# Design review: a minibinder for a YCII-related protein

The target is a YCII-related domain-containing protein from Cyanophyceae.

Target sequence: MAWFVKLEEGIVTKARFDAVVPEHLAWLAQLERQGHRPVSGYWADRRGCNGDGAGGMLLFWADSWEEADALVRQDPLIRHGCVRWTLHAWTTVFGSPGAH

Starting binder sequence: METEAERVARLIRAFGYDPDDPDFDREAFLADHEEAMRKFGSQYFTPEEIEEEIERTRRFFEGQ

The predicted pose of the binder on its target:
């Protein structure tokens, strides 16, 4: 079990991206219900991709790399080709991710 | 071009419901949708856009 980080950048128009967002929010809600403890955010300076604030980070808890990879590939933003993304197992050195 | 009914059906399925099930719990879906939009939606939408999307989806069922 570990924390995982998905980094993402939007690679489609704002209109196409925004059309998928409600499904993506459903996926986040399912992660939370399943106990994956998602911490979702976006870059405050709105940098990170095609200029419209589509870049961000998701931190979540999973049993293995294989589970984490399978979960993120179900993300509607990924399934519909709306983002470029990477996934990383994250080892905490100090502090705890977010219950705030 | 996707119709509003097709869009809502996709959204219902994304929340884990079956829109073709005669026992589909519309109020549970609407509550889950509102919660997700208000909890996570500020990453992508303004507060006004969040409330507009919630109302749009609610009106679909009221106006059928």
């Amino acid at each position: 079990m570990a924390w995982f980080v998905k980094l993402e950048e939007g690679i489609v128009t704002k209109a196409r991206f925004d059309a998928v967002v409600p499904e993506h929010l459903a996926w986040l809600a399912q992660l939370e219900r399943q106990g994956h403890r998602p911490v979702s955010g976006y870059w405050a300076d709105r940098r990170g991709c095609n200029g419209d604030g589509a870049g961000g980070m998701l931190l979540f808890w999973a049993d293995s790399w294989e589970e984490a990879d399978a979960l993120v590939r179900q993300d509607p933003l990924i399934r519909h080709g709306c983002v470029r993304w990477t996934l990383h197992a994250w080892t905490t050195v100090f502090g705890s991710p977010g219950a705030h | 071009m996707e119709t509003e009914a097709e869009r809502v059906a996709r959204l219902i399925r994304a929340f884990g419901y079956d829109p073709d099930d005669p026992d589909f719990d519309r109020e549970a879906f609407l509550a889950d949708h509102e919660e997700a939009m208000r909890k996570f939606g500020s990453q992508y939408f303004t507060p006004e856009e969040i409330e507009e999307e919630i109302e749009r989806t609610r009106r679909f069922f009221e106006g059928q």

All structures and binding outcomes here are computed predictions, not experimental measurements.

## Contacts along binder helices 1 and 2

The first mutant is Leu11Tyr + Ala14Arg + Ala36Ile. In the starting binder, Leu11 rests on target Pro22, Ala14 on target Glu23 and Ala36 on target Leu25. With these mutations, the binder is predicted to bind far less avidly. No reliable bound arrangement emerges. All three side chains grow, so crowding against the target helix is plausible. The starting design remains the parent sequence, the best design so far and the basis for the next mutant.

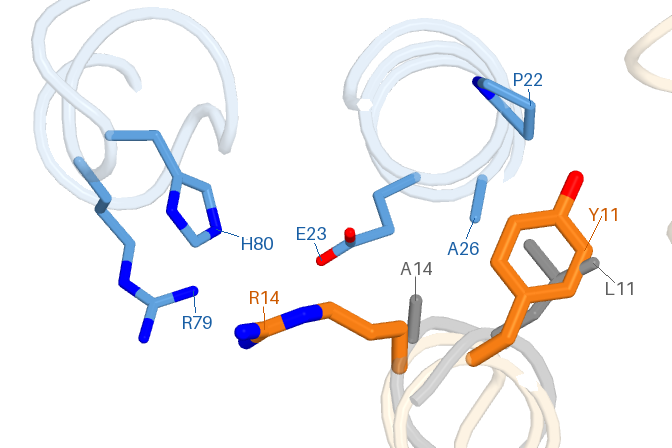
Ala14Arg and Leu11Tyr overlaid on the parent's pose near target Pro22, Glu23 and His80, with old side chains gray, new ones orange and target residues blue. These views use one predicted model apiece and draw its polar contacts as dashes; the discussion ignores those that don't recur across predictions.

Phe15Tyr + Gln43Arg changes a ring that lies on target Ala26 and a glutamine that hydrogen bonds to target Ser40 and the Gly41 backbone. Due to this pair, the modelled interaction is severely undermined. The binder's placement becomes uncertain, leaving no contacts to explain the loss or assign it to either mutation.

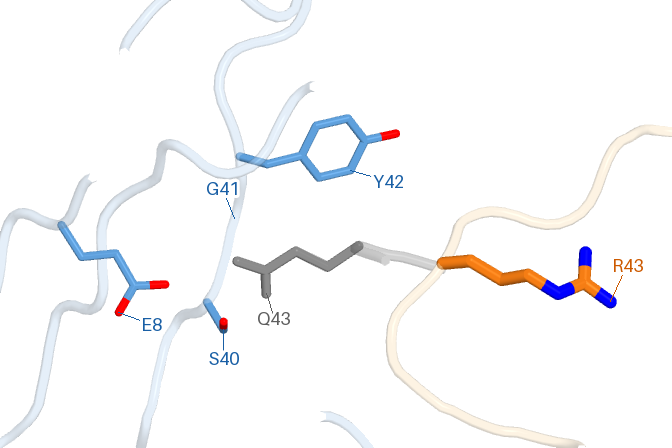
Gln43Arg overlaid on the parent's pose beside target Ser40, Gly41 and Tyr42.

In Leu11Phe + Asp32Asn + Glu53Lys, the original leucine contacts target Pro22, the aspartate forms a salt bridge with target Arg33, and the glutamate grazes target Pro22. If you make these mutations, predicted binding goes down sharply. The model cannot settle on a complex. Asparagine lacks the charge for the salt bridge, which may contribute, as may the extra bulk at binder position 11.

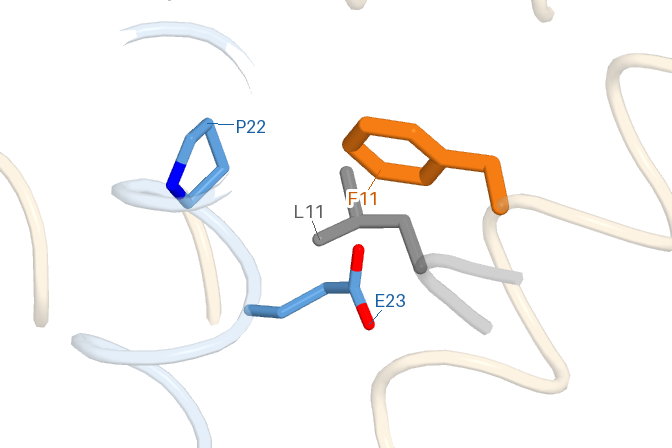
Leu11Phe superimposed on the parent's pose near target Pro22 and Glu23.

Phe15Val + Phe40Leu + Phe45Trp replaces three binder rings, which respectively cover target Ala26, target Leu28 and Ala29, and target Asp18 and Val21. With these replacements, the binder is expected to hold the target much less tightly. Its position is no longer well defined. Shrinking two side chains and enlarging a third probably spoils the fit, even though all remain hydrophobic.

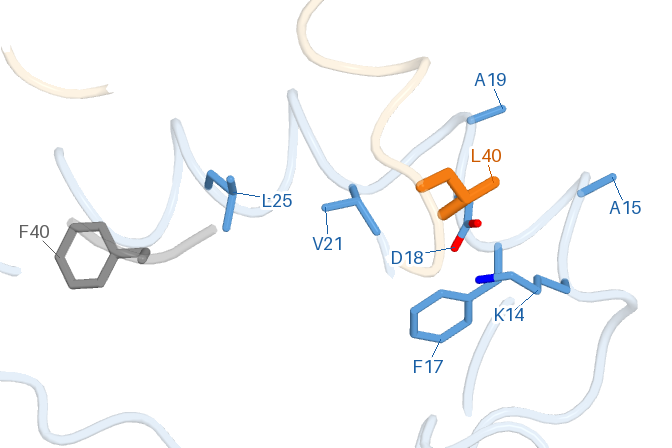
Phe40Leu overlaid on the parent's pose, with target Phe17, Asp18, Val21 and Leu25.

Asp32Glu + Glu62Phe lengthens the binder's partner for target Arg33 and replaces a helix 3 residue with no lasting target contact. The computed interaction is essentially undisturbed by the pair. Neither new residue engages the target consistently, while binder Glu53 settles against target Pro22. The salt bridge thus seems dispensable here, or its loss is offset. Neither mutation is kept.

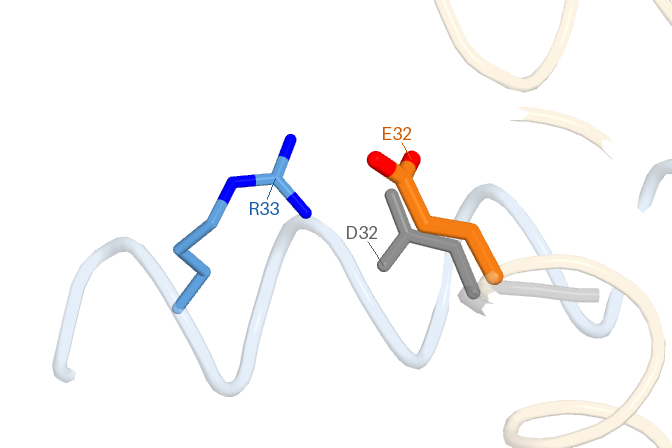
Asp32Glu beside target Arg33.

Gly41Met + Ser42Val alters two small helix 2 residues that only brush target Leu25 and Tyr42, respectively. If you make both mutations, modelled binding falls steeply. No dependable docking results. A light contact need not mean spare room: methionine may not fit where glycine sits, and branched valine is a poor helix former.

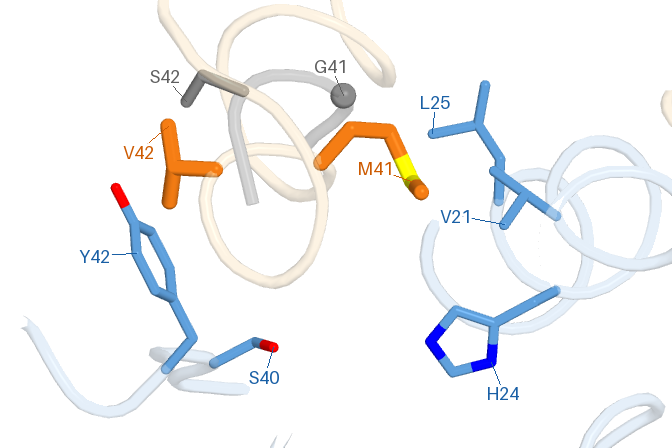
Gly41Met and Ser42Val near target Leu25, Ser40 and Tyr42.

## The surface around target Pro22 and Ala26

Phe15Tyr + Glu53Phe changes the ring on target Ala26 and the helix 3 acid at the edge of target Pro22. With this pair, the prediction is that the binder may well bind more avidly. Binder Tyr15 stays on target Ala26, though a backbone hydrogen bond to target Gln30 goes, and binder Phe53 lies against target Pro22. Aromatic rings suit proline's nonpolar ring, making Phe53 an attractive explanation, but neither mutation is tested alone. This mutant becomes the parent sequence.

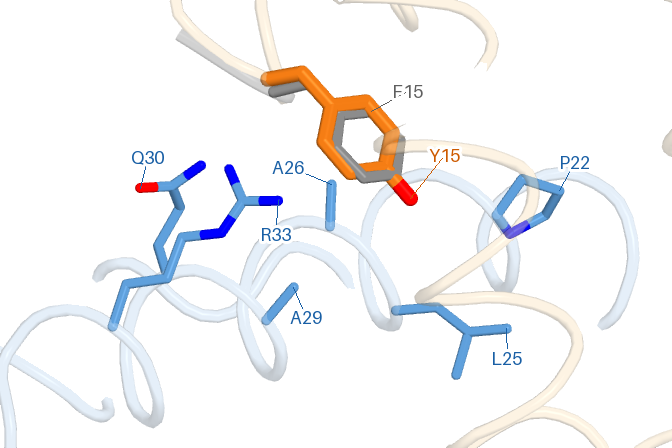
Phe15Tyr with target Ala26, Ala29, Gln30 and Arg33.

Arg10Leu + Tyr15Phe removes the arginine that forms a salt bridge with target Glu23 and takes the hydroxyl off the ring on target Ala26. Due to these mutations, the predicted interaction is greatly weakened. The complex is too uncertain to read contacts from. Leucine cannot pair with an acid, a likely cost, though the hydroxyl may matter too.

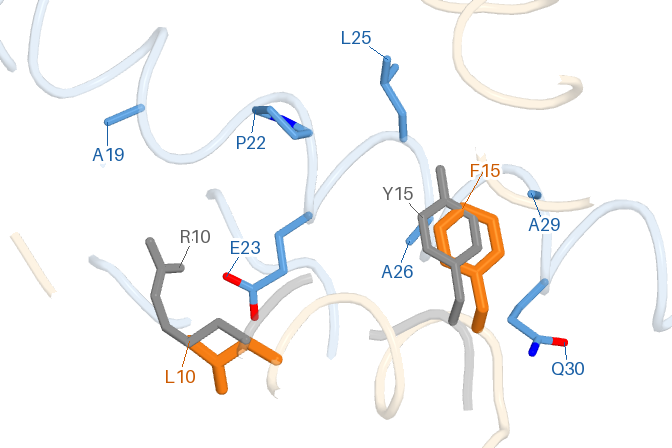
Tyr15Phe and Arg10Leu near target Pro22, Glu23 and Ala26.

Leu11Pro + Tyr15Gly + Phe40Arg replaces side chains covering target Pro22, Ala26, Leu28 and Ala29. If you make this set, binding is expected to drop a long way. The binder finds no convincing seat. Proline and glycine probably destabilize helix 1, while arginine brings charge to a nonpolar patch.

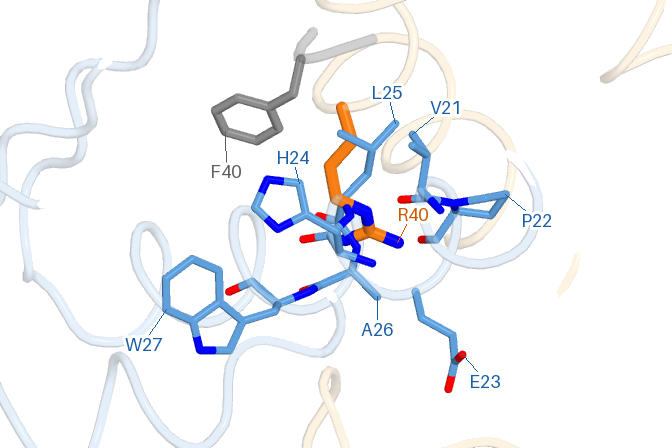
Phe40Arg laid onto the parent's pose, with the target stretch from Val21 to Trp27.

Tyr15Leu + Ala36Met exchanges the ring on target Ala26 and an alanine that skims target Leu25 and Ala29. With this exchange, the modelled binder binds far less avidly. Its orientation is unresolved. Leucine may cover the target helix less well than a flat ring, and methionine may be too long for the gap.

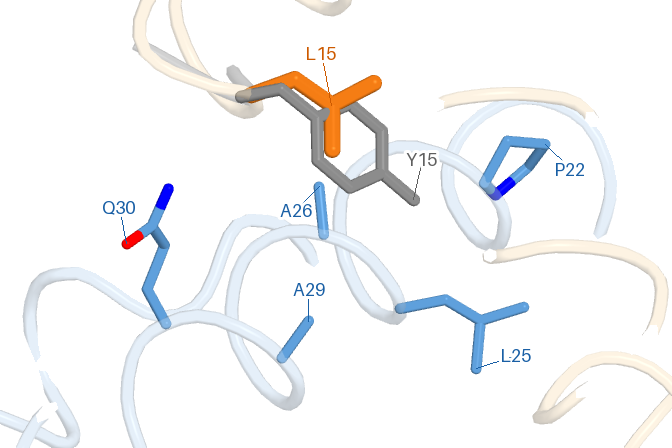
Tyr15Leu with target Leu25, Ala26 and Ala29.

In Leu11Arg + Ser42Trp, the outgoing leucine sits on target Pro22 and the serine just reaches target Tyr42. Due to the two mutations, the computed interaction is badly undermined. There is no trustworthy structure to inspect, but a charge beside the proline and a bulky ring in place of serine are both plausible liabilities.

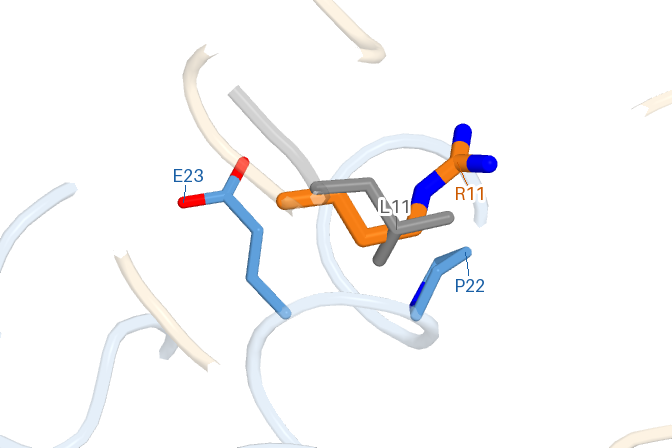
Leu11Arg beside target Pro22 and Glu23.

Tyr15Phe + Phe45Leu trims the residue on target Ala26 and the loop residue against target Asp18 and Val21. If you make these seemingly mild mutations, predicted binding goes far down. The model loses a clear binding mode. The tyrosine hydroxyl, the loop's aromatic ring or both may supply something that hydrophobicity alone cannot.

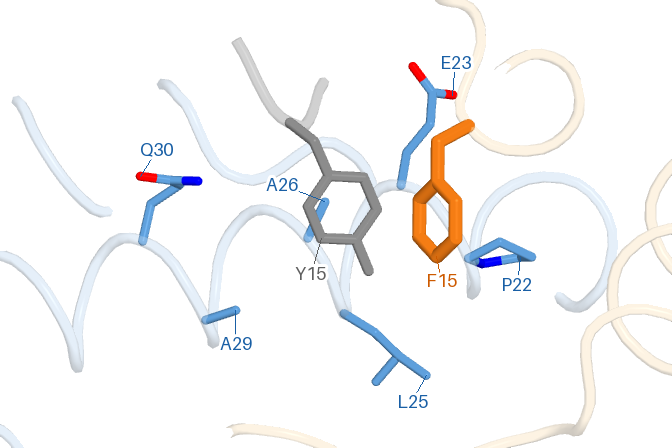
Tyr15Phe overlaid on the parent's pose near target Ala26, Ala29 and Gln30.

Ala36Phe + Phe53Val puts a ring where alanine lightly meets target Leu25 and Ala29, and removes the ring on target Pro22. With this trade, the binder is predicted to bind much more weakly. Binder Phe36 reaches target Ala29 and binder Val53 still meets target Pro22, but binder Ala14 loses target Glu23. The new ring may wedge the helices apart, and valine may cover the proline less fully.

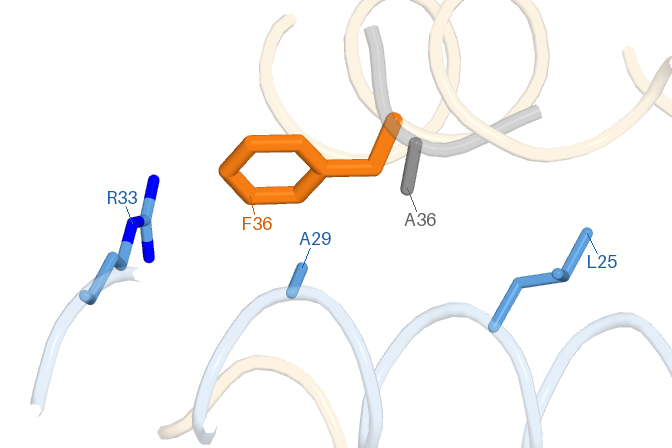
Ala36Phe with target Leu25, Ala29 and Arg33.

Leu11Phe + Asp32Trp + Phe40Glu alters the contact with target Pro22, the salt bridge to target Arg33 and the cover over target Leu28 and Ala29. Due to this combination, the modelled interaction suffers heavily. No credible complex forms. An acid facing nonpolar residues could be costly, as could the two added rings.

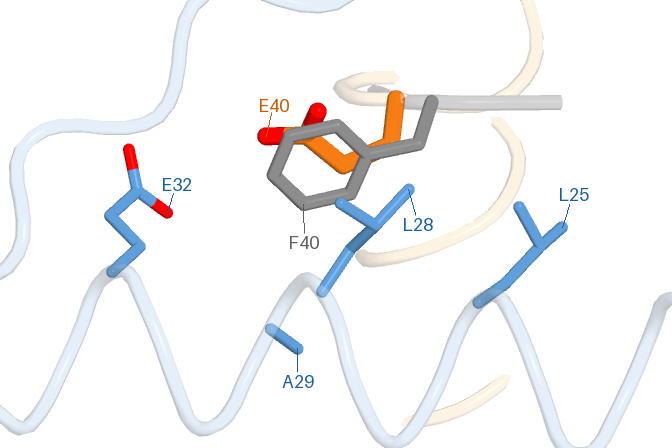
Phe40Glu superimposed on the parent's pose near target Leu28, Ala29 and Glu32.

Arg10Phe + Tyr15Glu + Phe45Tyr changes the partner of target Glu23, the ring on target Ala26 and the ring on target Asp18 and Val21. If you make all three mutations, computed binding declines steeply. Where the binder sits is unclear. Giving up a positive charge and adding a negative one near target Glu23 probably hurts, and the effect of binder Tyr45 cannot be separated out.

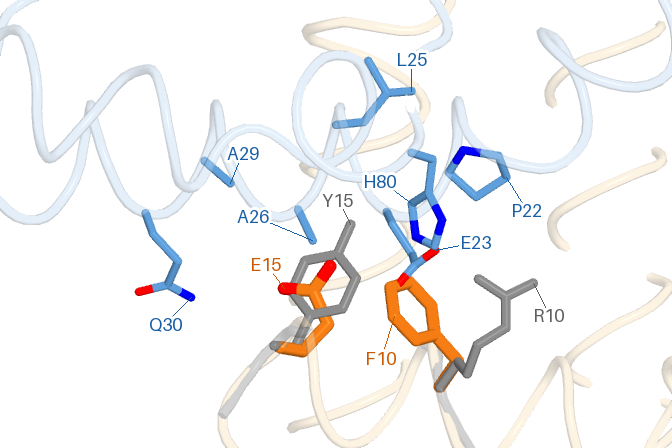
Arg10Phe and Tyr15Glu overlaid on the parent's pose near target Glu23, Ala26 and His80.

## The target strand at Tyr42 and the neighboring helix

Gln43Glu + Phe45Leu replaces the glutamine that hydrogen bonds to the target strand and the loop ring on target Asp18 and Val21. With these mutations, the binder is expected to bind far less avidly. It cannot be placed with confidence. Glutamate's side chain cannot donate hydrogen bonds as glutamine's does, and Phe45Leu again accompanies a large loss, so both are suspects.

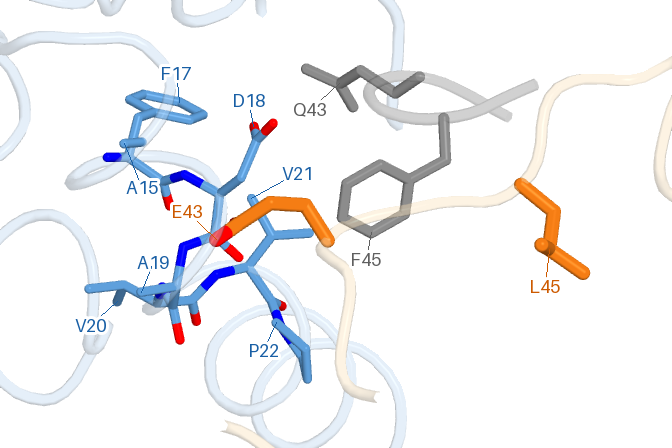
Gln43Glu and Phe45Leu laid onto the parent's pose, with target Phe17, Asp18 and Val21.

Asp32Glu + Tyr44Phe changes the acid paired with target Arg33 and a tyrosine nestled among target Phe17, Val21, His24, Leu25 and Ala54, with a hydrogen bond to that histidine. Due to this pair, the predicted interaction is reinforced. Binder Glu32 forms the salt bridge this time, and binder Phe44 keeps most of the packing without the hydrogen bond. Binder Met37 leaves target Leu25, and binder Gln43 loses its bond to the target Gly41 backbone. Phenylalanine may suit the largely nonpolar pocket, but the contacts do not readily explain the gain. Both mutations enter the parent sequence.

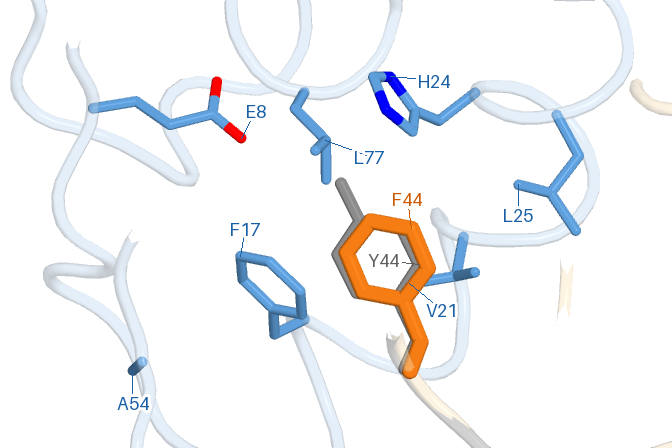
Tyr44Phe among target Phe17, Val21, His24 and Leu25.

Arg10Tyr + Ala14Val replaces two helix 1 residues that touch target Glu23, the arginine through a salt bridge. If you make these mutations, modelled binding goes down markedly. The bound geometry is left in doubt. As with leucine and phenylalanine at binder position 10, lost charge pairing is a likely factor, and valine may crowd the target helix.

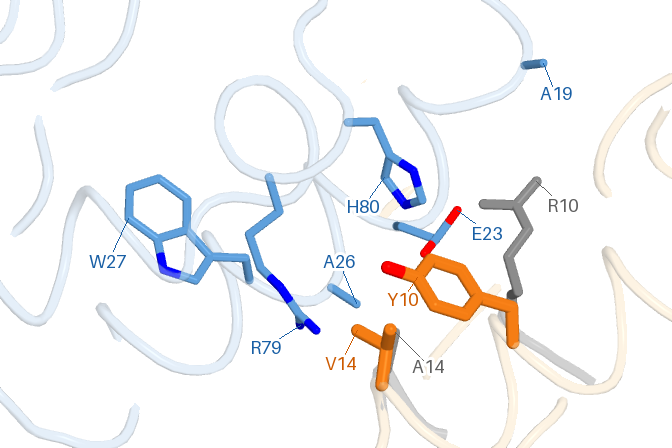
Arg10Tyr and Ala14Val overlaid on the parent's pose near target Glu23, Trp27 and His80.

Ala36Thr + Gln43Arg + Phe44Tyr alters the alanine on target Leu25, the glutamine on target Ser40 and Tyr42, and the ring among target Phe17, Val21, His24 and Leu25. With these mutations, the binder is predicted to bind more avidly, and all three are kept. Binder Thr36 stays on target Leu25, while binder Arg43 lies against target Tyr42 and makes a backbone hydrogen bond with it. Binder Tyr44 now meets target Val21, Leu25 and Tyr42.

Elsewhere, binder Arg10 gains target His80, and binder Ala14 gains backbone hydrogen bonds with target Trp27 and Gln30. Binder Leu11 leaves target Pro22, binder Phe40 leaves target Leu28, and binder Lys39 loses its salt bridge to target Glu32. Such scattered changes suggest that the whole binder shifts, so no single mutation earns the credit.

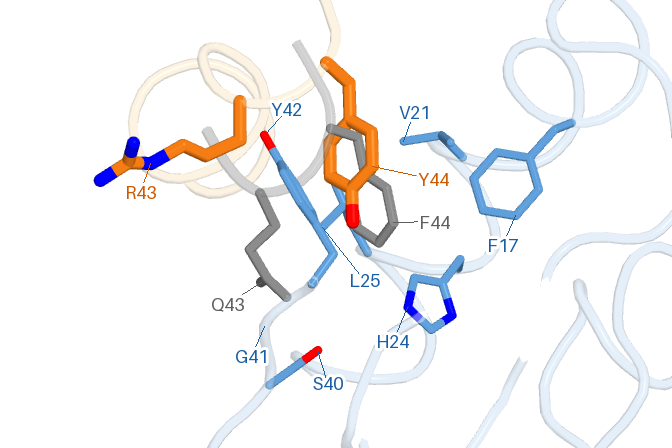
Phe44Tyr and Gln43Arg with target Val21, Leu25, Ser40 and Tyr42.

## The interface as a whole

This last mutant is the best design overall, with a confidently modelled interface and far better predicted binding than the start. Its net mutations are Phe15Tyr + Asp32Glu + Ala36Thr + Gln43Arg + Glu53Phe.

Final binder sequence: METEAERVARLIRAYGYDPDDPDFDREAFLAEHEETMRKFGSRYFTPEEIEEFIERTRRFFEGQ

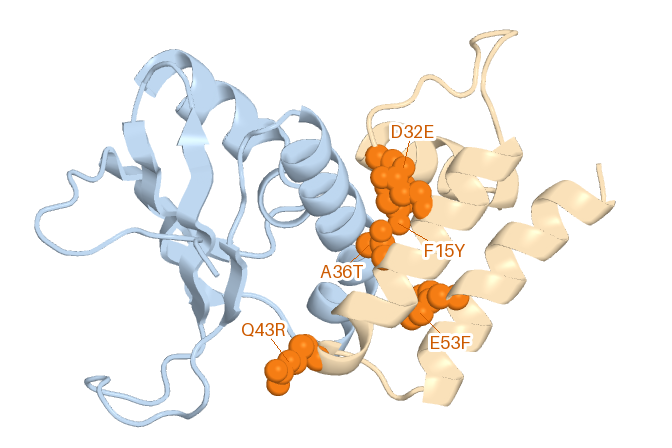
The final complex, with the target pale blue, the binder pale orange and side chains that differ from the start as orange spheres.

The predictions favor aromatic cover along the target helix: binder Tyr15 on target Ala26 and Ala29, binder Phe40 on target Leu25, and binder Phe45 and Phe53 around target Val21 and Pro22. Either tyrosine or phenylalanine can serve at binder position 44. Complementary charges flank this patch, with binder Arg10 facing target Glu23 and, apparently less critically, an acid at binder position 32 facing target Arg33.

Binder position 43 meets the target strand with glutamine or arginine, depending on context. Tyr15 and Arg43 together sharply reduce predicted binding in the starting binder, yet both belong to the final one.

Because every mutant combines mutations, preferences at single positions remain inferences. On that footing, the predictions favor keeping binder Leu11 and small residues at binder positions 14, 36, 41 and 42. They disfavor adding bulk at those sites, removing the charge of Arg10, putting helix breakers in helix 1, and trading the interface rings for smaller or charged side chains.